Student: The target is the ubiquinol-cytochrome C reductase hinge domain-containing protein from Bacillariophycidae.

Target sequence: MEDDEPVDKMADIRKSCVPNCPKPLANYEACKNRIKNKPGASCEIWYYELHHCVDKCVAPKIFAATKE

Starting minibinder sequence: SDKKLIEEMEKQAKALISSKSSGQKSYIFLILLAAASGLLSKKSAIKFLEEVKEILSKRKKIVKALDVYIELVKRRKASKKQARKIMKLIKKLN

Predicted structure:
């Protein structure tokens, strides 16, 4: 890493890709709301489902960005 | 060179993304690739890696490797070589 604050393209790319996955996003958000006052509870399954969908969109964009 | 490391990381990420059983691994590989390629700020990289640690908290070897990498990121000593080492450890954990 050459710089302290590199450009944060992955966060932007991920944000642009999340709308492609409305169902797993809604499921994850519903789970987070259900457990927000329950220490030790987890939304692990919904987290995996969301990122499995989102990464199909994110991965090719990251691959392209690394080449330029 | 760094180009060969990036190509290796891409190949492994593509394989994981096409597999239904590896969603958490593909996300981790994409975070590490983005960080190694300058596509992820220090603050965002730490945030995403801490999220992954919480989700994988039962996988002690991965958590320890992530802790080391996060600390190196905080100290601006993280390198593509160190990211590659962590990816190899994560690849072994199924």
């Amino acid at each position: 890493m050459e710089d302290d604050e590199p450009v944060d393209k992955m966060a932007d790319i991920r944000k642009s890709c999340v709308p492609n996955c409305p169902k797993p996003l809604a499921n994850y958000e519903a789970c987070k709301n259900r457990i927000k006052n329950k220490p030790g509870a987890s939304c692990e399954i919904w987290y995996y489902e969301l990122h499995h969908c989102v990464d199909k969109c994110v991965a090719p964009k990251i691959f392209a960005a690394t080449k330029e | 060179s760094d180009k060969k490391l990036i190509e290796e990381m891409e190949k492994q990420a593509k394989a994981l993304i096409s597999s239904k059983s590896s969603g958490q691994k593909s996300y981790i590989f994409l975070i590490l690739l983005a960080a190694a390629s300058g596509l992820l700020s220090k603050k965002s990289a730490i945030k995403f890696l801490e999220e992954v640690k919480e989700i994988l908290s039962k996988r002690k070897k991965i958590v320890k490797a992530l802790d080391v990498y996060i600390e190196l990121v905080k100290r601006r000593k993280a390198s593509k070589k160190q990211a590659r080492k962590i990816m190899k450890l994560i690849k072994k954990l199924n």

The structures, and every verdict on stronger, weaker or unchanged binding, are computed rather than measured.

In the binder, Lys14 on helix 1 rests against target Phe63, while loop residue Lys20 has no steady partner. Does K14R/K20F do anything to binding at all?

Tutor: Yes, it is predicted to weaken it, so the starting sequence remains the working design. The variant has no reliable pose, leaving no contacts to explain the loss.

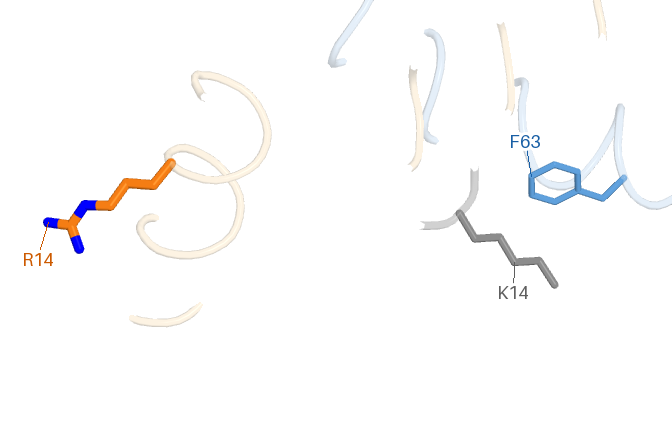
K14R near target Phe63, overlaid on the earlier pose, with the old side chain gray, the new one orange and target residues blue. In every panel, a dashed line is a polar contact in that particular model; some don't hold up in repeat predictions, and the text doesn't count them.

Student: Binder loop residue Gly38 grazes target Pro6 and Val7, and Ser44 on helix 3 hydrogen-bonds to target Asp8. What is the expected affinity change for G38Y/S44R?

Tutor: A decrease, with no dependable placement on the target. Both side chains grow considerably, so crowding or loss of the serine's hydrogen bond could be responsible.

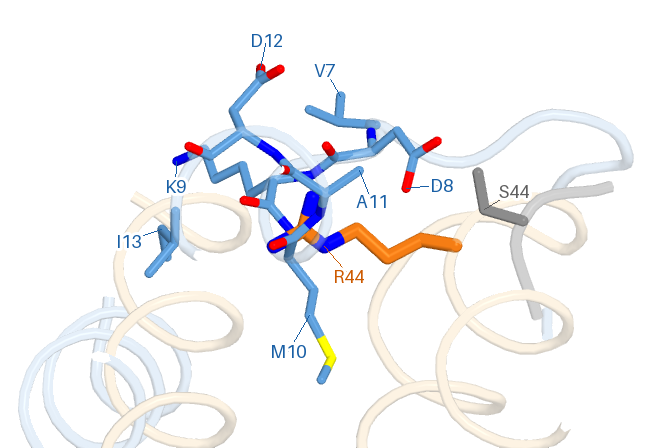
S44R overlaid on the earlier pose, beside target residues Val7 through Ile13.

Student: Glu10 on binder helix 1 touches target Phe63, hydrogen-bonds to Thr66 and forms a salt bridge with Lys67. Would E10A/K14R, which also alters the Lys14 contact with target Phe63, be considered affinity-maturing?

Tutor: No, predicted affinity stays flat, and the pair is not kept. The pose is uncertain, but the result suggests that the glutamate is not essential here.

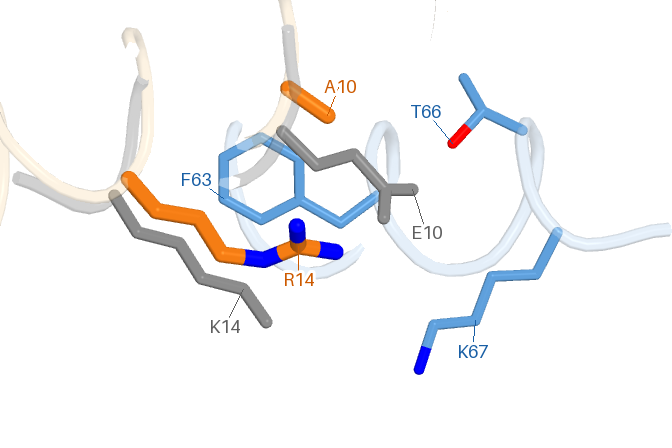
E10A/K14R with target Phe63, Thr66 and Lys67.

Student: E10N/I17M changes that same glutamate along with Ile17, which lies on helix 1 against target Lys56 and Ala59. Does it affect binding?

Tutor: Yes, modelled binding weakens. No trustworthy pose emerges, so the cause is unclear, though the previous variant argues against loss of the glutamate's charge as the whole explanation.

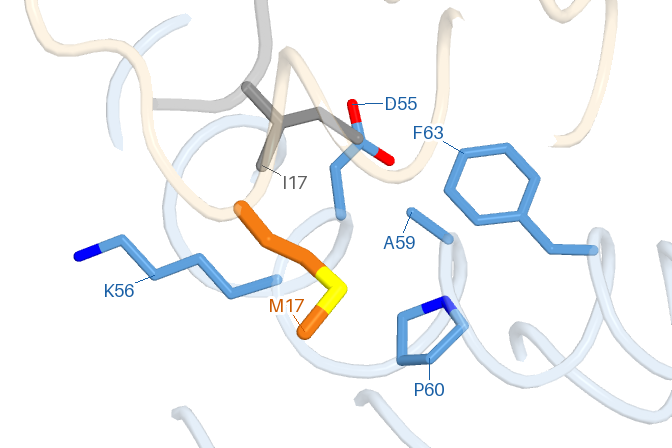
I17M overlaid on the earlier pose, near target Asp55, Lys56, Ala59 and Phe63.

Student: On binder helix 2, Ser26 hydrogen-bonds to target Asp55 and Ala34 touches target Met10. What affinity change is expected for S26Y/A34I?

Tutor: A decrease is predicted, and the complex is poorly defined. Tyrosine may be too long to reproduce serine's hydrogen bond, but the two mutations are not separated here.

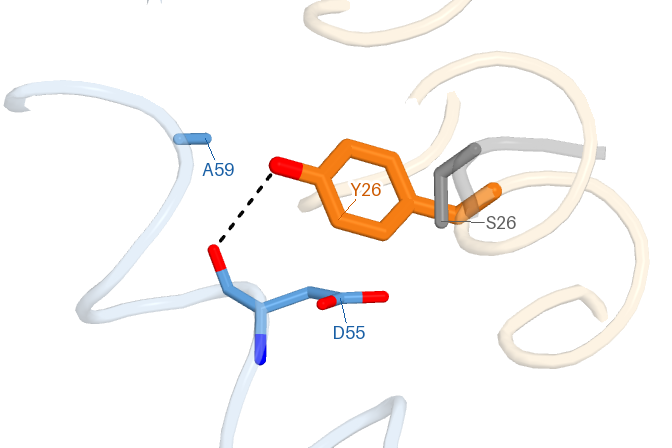
S26Y with target Asp55 and Ala59.

Student: Binder loop residue Leu39 nestles against target Lys9, Ile62 and Ala65, and its backbone pairs with those of Lys9 and Met10. Would S26K/L39W, again replacing the serine at target Asp55, mature affinity?

Tutor: No, it erodes predicted affinity and gives no settled pose. Tryptophan may overfill the leucine's space, and any attraction between the new lysine and target Asp55 seems insufficient to compensate.

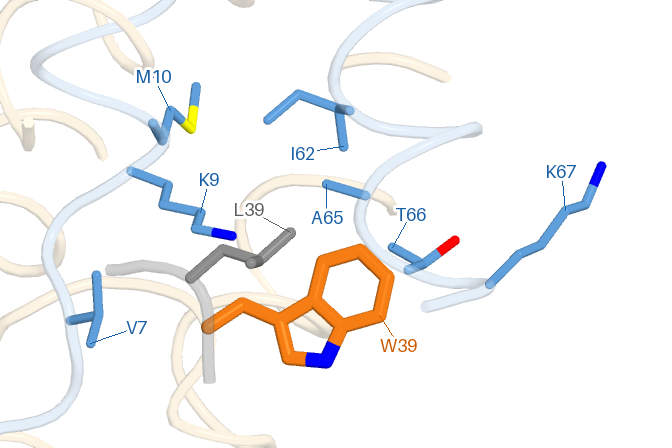
L39W overlaid on the earlier pose, among target Lys9, Met10, Ile62 and Ala65.

Student: On binder helix 2, Gln24 contacts target Tyr48, and Leu30 lies against target Asp55 and Ala59. Does Q24E/L30A make any difference?

Tutor: Yes, computed binding is weaker, with no reliable geometry. Trimming leucine to alanine plausibly removes useful packing, although the added negative charge could also matter.

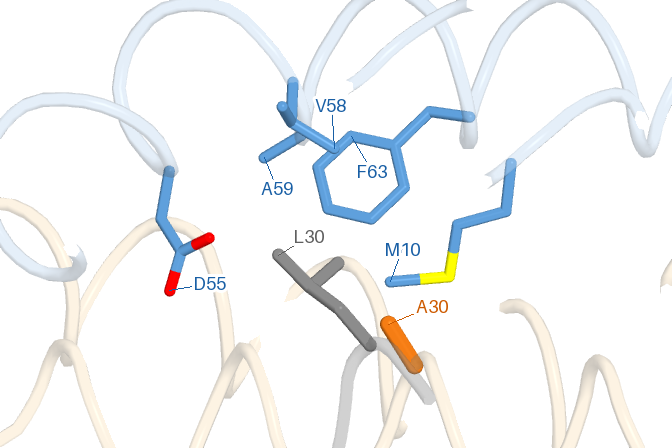
L30A overlaid on the earlier pose, facing target Met10, Asp55, Ala59 and Phe63.

Student: What is expected for I17V/L39D? It shortens the binder's isoleucine beside target Lys56 and Ala59, and replaces its leucine beside target Lys9, Ile62 and Ala65.

Tutor: A decrease in predicted affinity, so we still work from the starting sequence. The new contacts cannot be trusted, but aspartate is a likely culprit, since burying a charge among nonpolar side chains is costly.

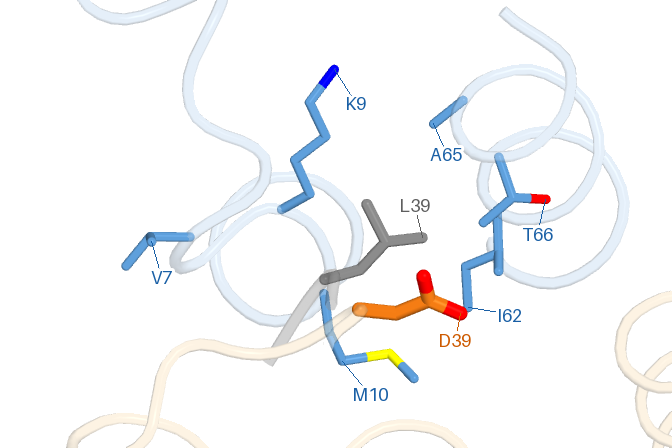
L39D with target Lys9, Met10, Ile62 and Ala65.

Student: Tyr27 on binder helix 2 leans on target Tyr47 and His51, with a backbone hydrogen bond to Asp55. Leu56 on binder helix 3 only brushes target Tyr48. Would Y27H/L56E count as affinity-maturing?

Tutor: Yes, predicted affinity rises greatly, and this becomes the working design. His27 hydrogen-bonds to target Tyr47 and Asp55 while fitting against Tyr47, Tyr48 and His51. Glu56 touches and hydrogen-bonds to target Tyr48, despite the like charge of target Glu44 nearby. Elsewhere, binder Phe48 gains contact with target Arg14, and binder Lys14 leaves target Phe63. This tyrosine-rich patch seems to reward packing combined with hydrogen bonding, though neither mutation can take the credit alone.

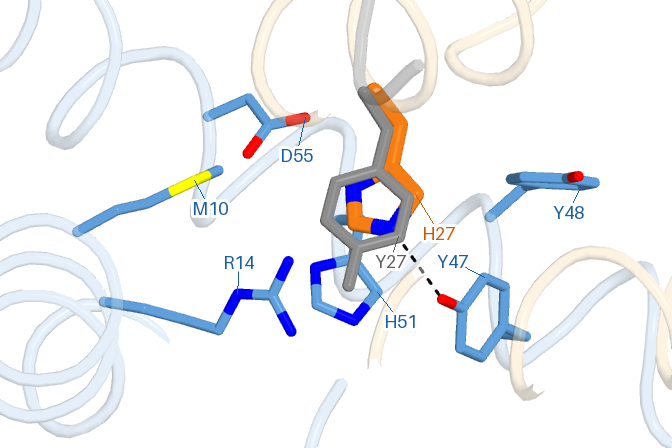
Y27H among target Arg14, Tyr47, Tyr48, His51 and Asp55.

Student: In this new working design, Gln24 still meets target Tyr48 and Ala34 meets target Met10. Does Q24R/A34I do anything to binding?

Tutor: Not really, it is predicted to be neutral and is not carried forward. Both positions keep their partners. Other contacts shift: binder Met9 and Ile28 reach target Phe63 and Tyr48 respectively, while binder Leu33 loses Phe63 and Leu39 trades target Lys9 for Thr66. The gains and losses may cancel.

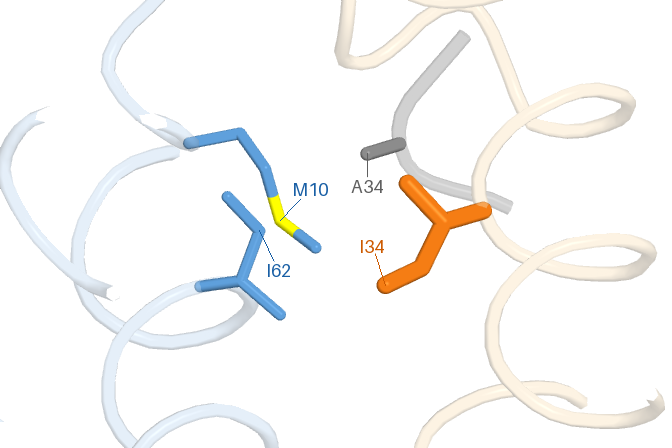
A34I with target Met10 and Ile62.

Student: Ile6 on binder helix 1 hardly reaches target Thr66, and Val52 on helix 3 skims target Tyr47 and Tyr48. What is the expected affinity change for I6W/V52F?

Tutor: A large decrease. Both aromatic rings make fuller contact with those same partners, but binder Glu56 no longer packs against target Tyr48. Phe52 may disturb that arrangement, though the contacts hardly explain so large a loss.

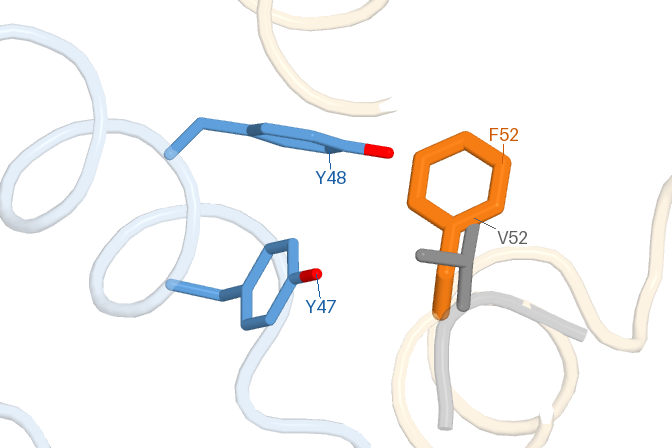
V52F with target Tyr47 and Tyr48.

Student: Ala13 on binder helix 1 sits against target Phe63, and loop residue Ser41 hydrogen-bonds to target Asp8 through both backbone and side chain. Would A13L/S41W mature affinity?

Tutor: No, modelled affinity erodes sharply, and the binder adopts a different pose. Leu13 has no steady partner, while Trp41 exchanges the Asp8 bonds for contact with target Lys9, Met10, Ile13, Ile62 and Ala65. The original fit probably lacks room for one or both larger residues.

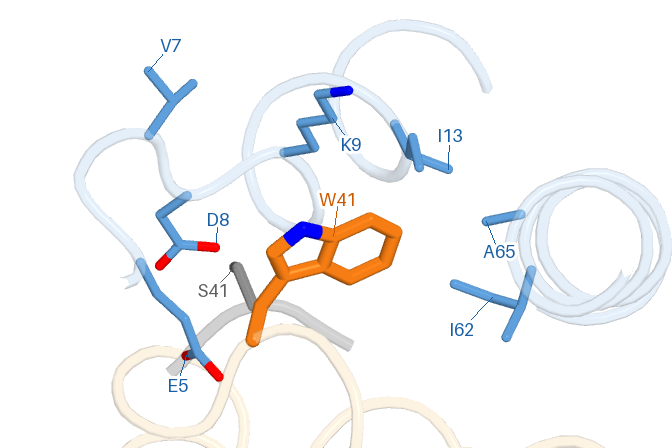
S41W with the old binder overlaid on the new pose, near target Asp8, Lys9, Ile13, Ile62 and Ala65.

Student: In the binder's loops, Leu40 touches target Met10 and Arg76 forms a salt bridge with target Asp3. Does L40V/R76M alter binding?

Tutor: Yes, it is predicted to weaken it greatly. Val40 still touches Met10, but Met76 has no lasting contact. Binder Glu10 and Ala13 also lose target Phe63, and the Glu10 bridge to target Lys67 breaks. Removing a positive charge near the target's acidic N-terminus may hurt, as may a shift around the shorter valine.

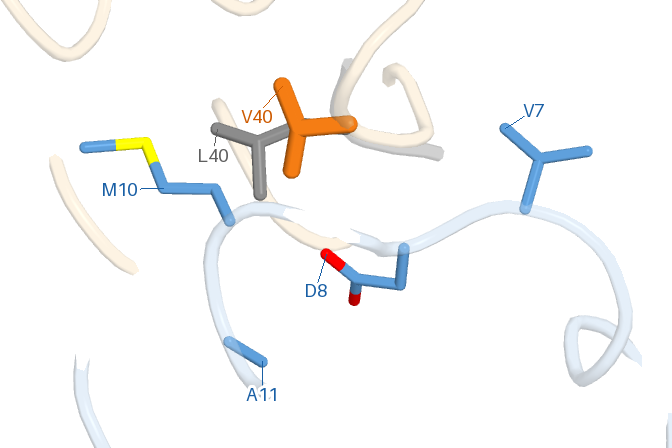
L40V with target Val7, Asp8, Met10 and Ala11.

Student: Binder His27 hydrogen-bonds to target Tyr47 and Asp55, and binder Ser44 to target Asp8. What should we expect from H27Y/S44E?

Tutor: A large drop in computed affinity. Tyr27 lies against target Tyr47 and His51 but loses both hydrogen bonds and the Tyr48 contact. The binder's new Glu44 puts a negative charge against target Asp8. Lost bonds and repulsion could both contribute.

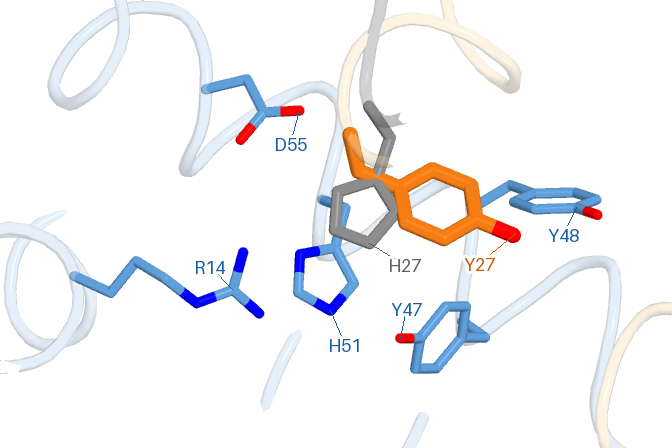
H27Y with target Arg14, Tyr47, Tyr48, His51 and Asp55.

Student: Would L40Y/S41E be affinity-maturing? It replaces the neighboring binder loop residues that touch target Met10 and bond to target Asp8.

Tutor: No, predicted affinity falls steeply, and no convincing pose remains. Glutamate might repel Asp8, and tyrosine might fit poorly by Met10, but there are no reliable contacts to confirm either idea.

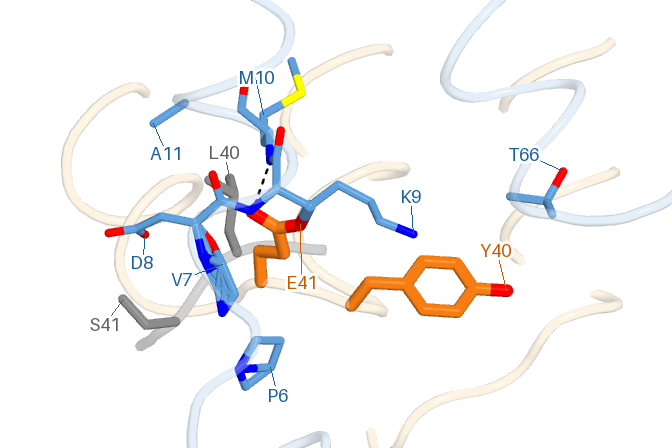
L40Y/S41E with target Pro6 through Ala11 and Thr66.

Student: Binder Ile17 now only grazes target His52, Asp55, Lys56 and Ala59, while Leu39 retains its packing and its backbone bonds to target Lys9 and Met10. Does I17L/L39R affect binding?

Tutor: Yes, modelled binding is much weaker. Leu17 meets target Asp55, but Arg39 keeps only target Ile62 and loses the backbone bonds. A few contacts form elsewhere, while binder Glu10 and Ala13 lose target Lys67 and Phe63 respectively. As with aspartate, a charged residue at position 39 appears ill suited to this largely nonpolar site.

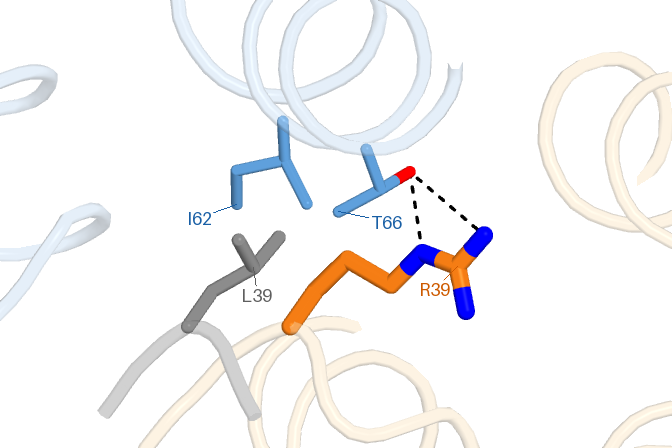
L39R with the old binder overlaid on the new pose, beside target Ile62 and Thr66.

Student: I17V/S22G changes that lightly touching isoleucine and binder Ser22, a loop residue without a steady target contact. What is the expected affinity change?

Tutor: An increase, and both mutations join the working design. Val17 settles against target Ala59, while Gly22 has no regular partner. Binder Glu10 gains a hydrogen bond to target Thr66, Lys14 returns to target Phe63, and His27 adds a bond to target Arg14. A smaller side chain or a more flexible loop may let the helices seat better. This also points toward aspartate as the trouble in I17V/L39D, though the background differs.

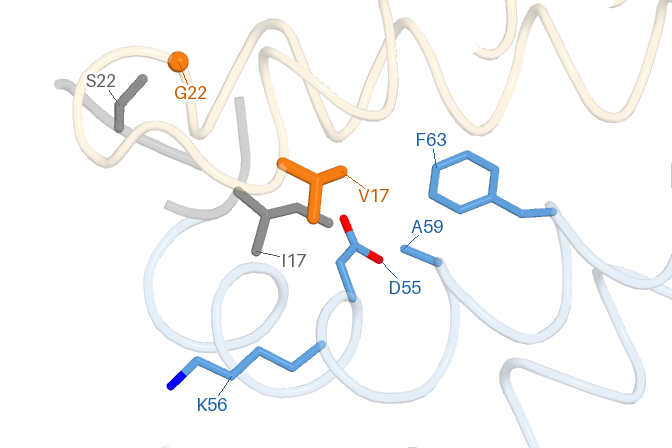
I17V/S22G with target Asp55, Lys56, Ala59 and Phe63.

Student: Binder Leu30 now contacts target Asp55, Ala59 and Phe63, and Leu39 still sits among target Lys9, Ile62 and Ala65. Would L30N/L39M mature affinity?

Tutor: No, it severely erodes predicted affinity and leaves the pose unresolved. Polar asparagine probably replaces leucine's packing poorly, consistent with the variant carrying L30A. Methionine is a milder substitution, but it cannot be cleared of blame.

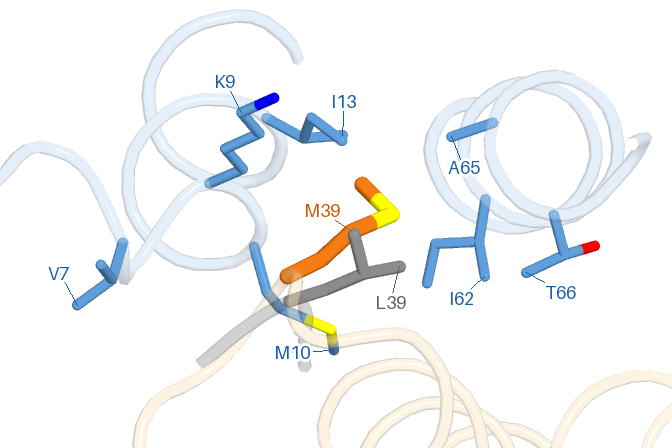
L39M among target Lys9, Met10, Ile13, Ile62 and Ala65.

Student: Binder His27 hydrogen-bonds to target Arg14, Tyr47 and Asp55, and Ile55 on binder helix 3 rests on target Glu44, Tyr47 and Tyr48. Does H27Y/I55V do anything to binding?

Tutor: Yes, it is predicted to weaken it greatly. Val55 keeps the same partners, and Tyr27 bonds to target Arg14 and Tyr47 but not Asp55. Binder Ser41 also loses its backbone bond to target Val7, Phe48 its contact with target Met10, and Glu51 its salt bridge to target Arg14. Both variants restoring tyrosine lose the Asp55 bond, suggesting that histidine fits better, although each carries a second mutation.

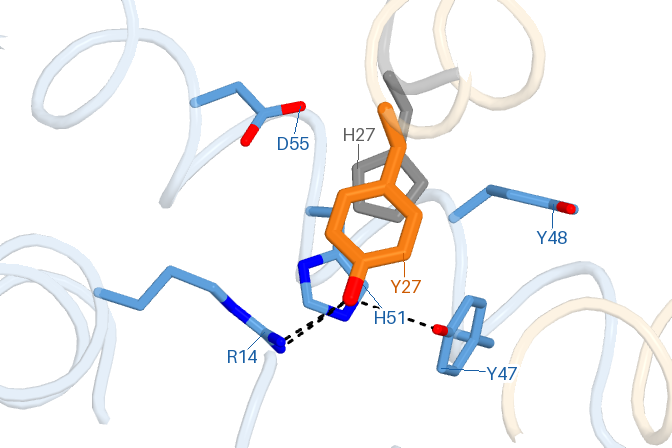
H27Y beside target Arg14, Tyr47, Tyr48, His51 and Asp55.

Student: Which design comes out best overall?

Tutor: The one carrying I17V/S22G/Y27H/L56E. It is predicted to bind far better than the starting design, and its interface is modelled with confidence.

Final sequence: SDKKLIEEMEKQAKALVSSKSGGQKSHIFLILLAAASGLLSKKSAIKFLEEVKEIESKRKKIVKALDVYIELVKRRKASKKQARKIMKLIKKLN

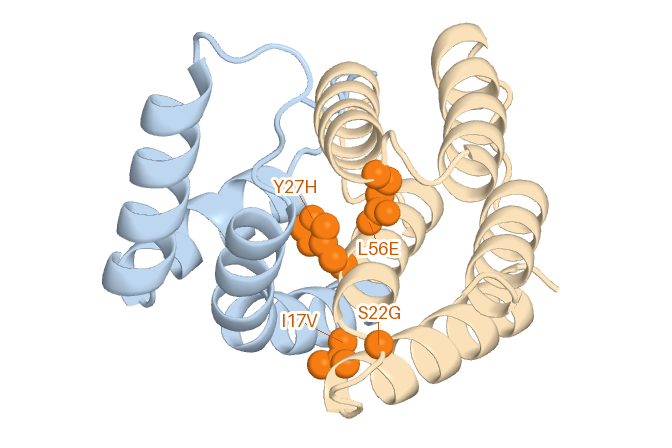
The whole final complex, with the target pale blue, the binder pale orange and side chains that differ from the start as orange spheres.

Student: So what does this target want from a binder?

Tutor: Around target Tyr47 and Tyr48, the predictions favor packing combined with hydrogen bonds. Binder His27 is a compact polar ring that also reaches target Arg14 and Asp55. It is favored together with Glu56, which bonds to target Tyr48, while Ile55 covers both tyrosines.

Along target Ala59, Ile62, Phe63 and Ala65, they favor modestly sized nonpolar side chains: binder Ala13, Val17, Leu30, Leu33 and Leu39, with the valine accompanied by glycine at loop position 22. At target Val7 through Met10, they favor backbone pairing with binder residues 39 to 41, leucine at 40, and small hydrogen-bonding side chains, Ser41 and Ser44, facing target Asp8.

They disfavor charge at binder position 39, a small or polar residue at 30, bulky or acidic residues at 41 and 44, and a return to tyrosine at 27. Added bulk can make new contacts and still lower predicted affinity. Because every variant changes a pair of residues, these preferences for single positions remain inferences.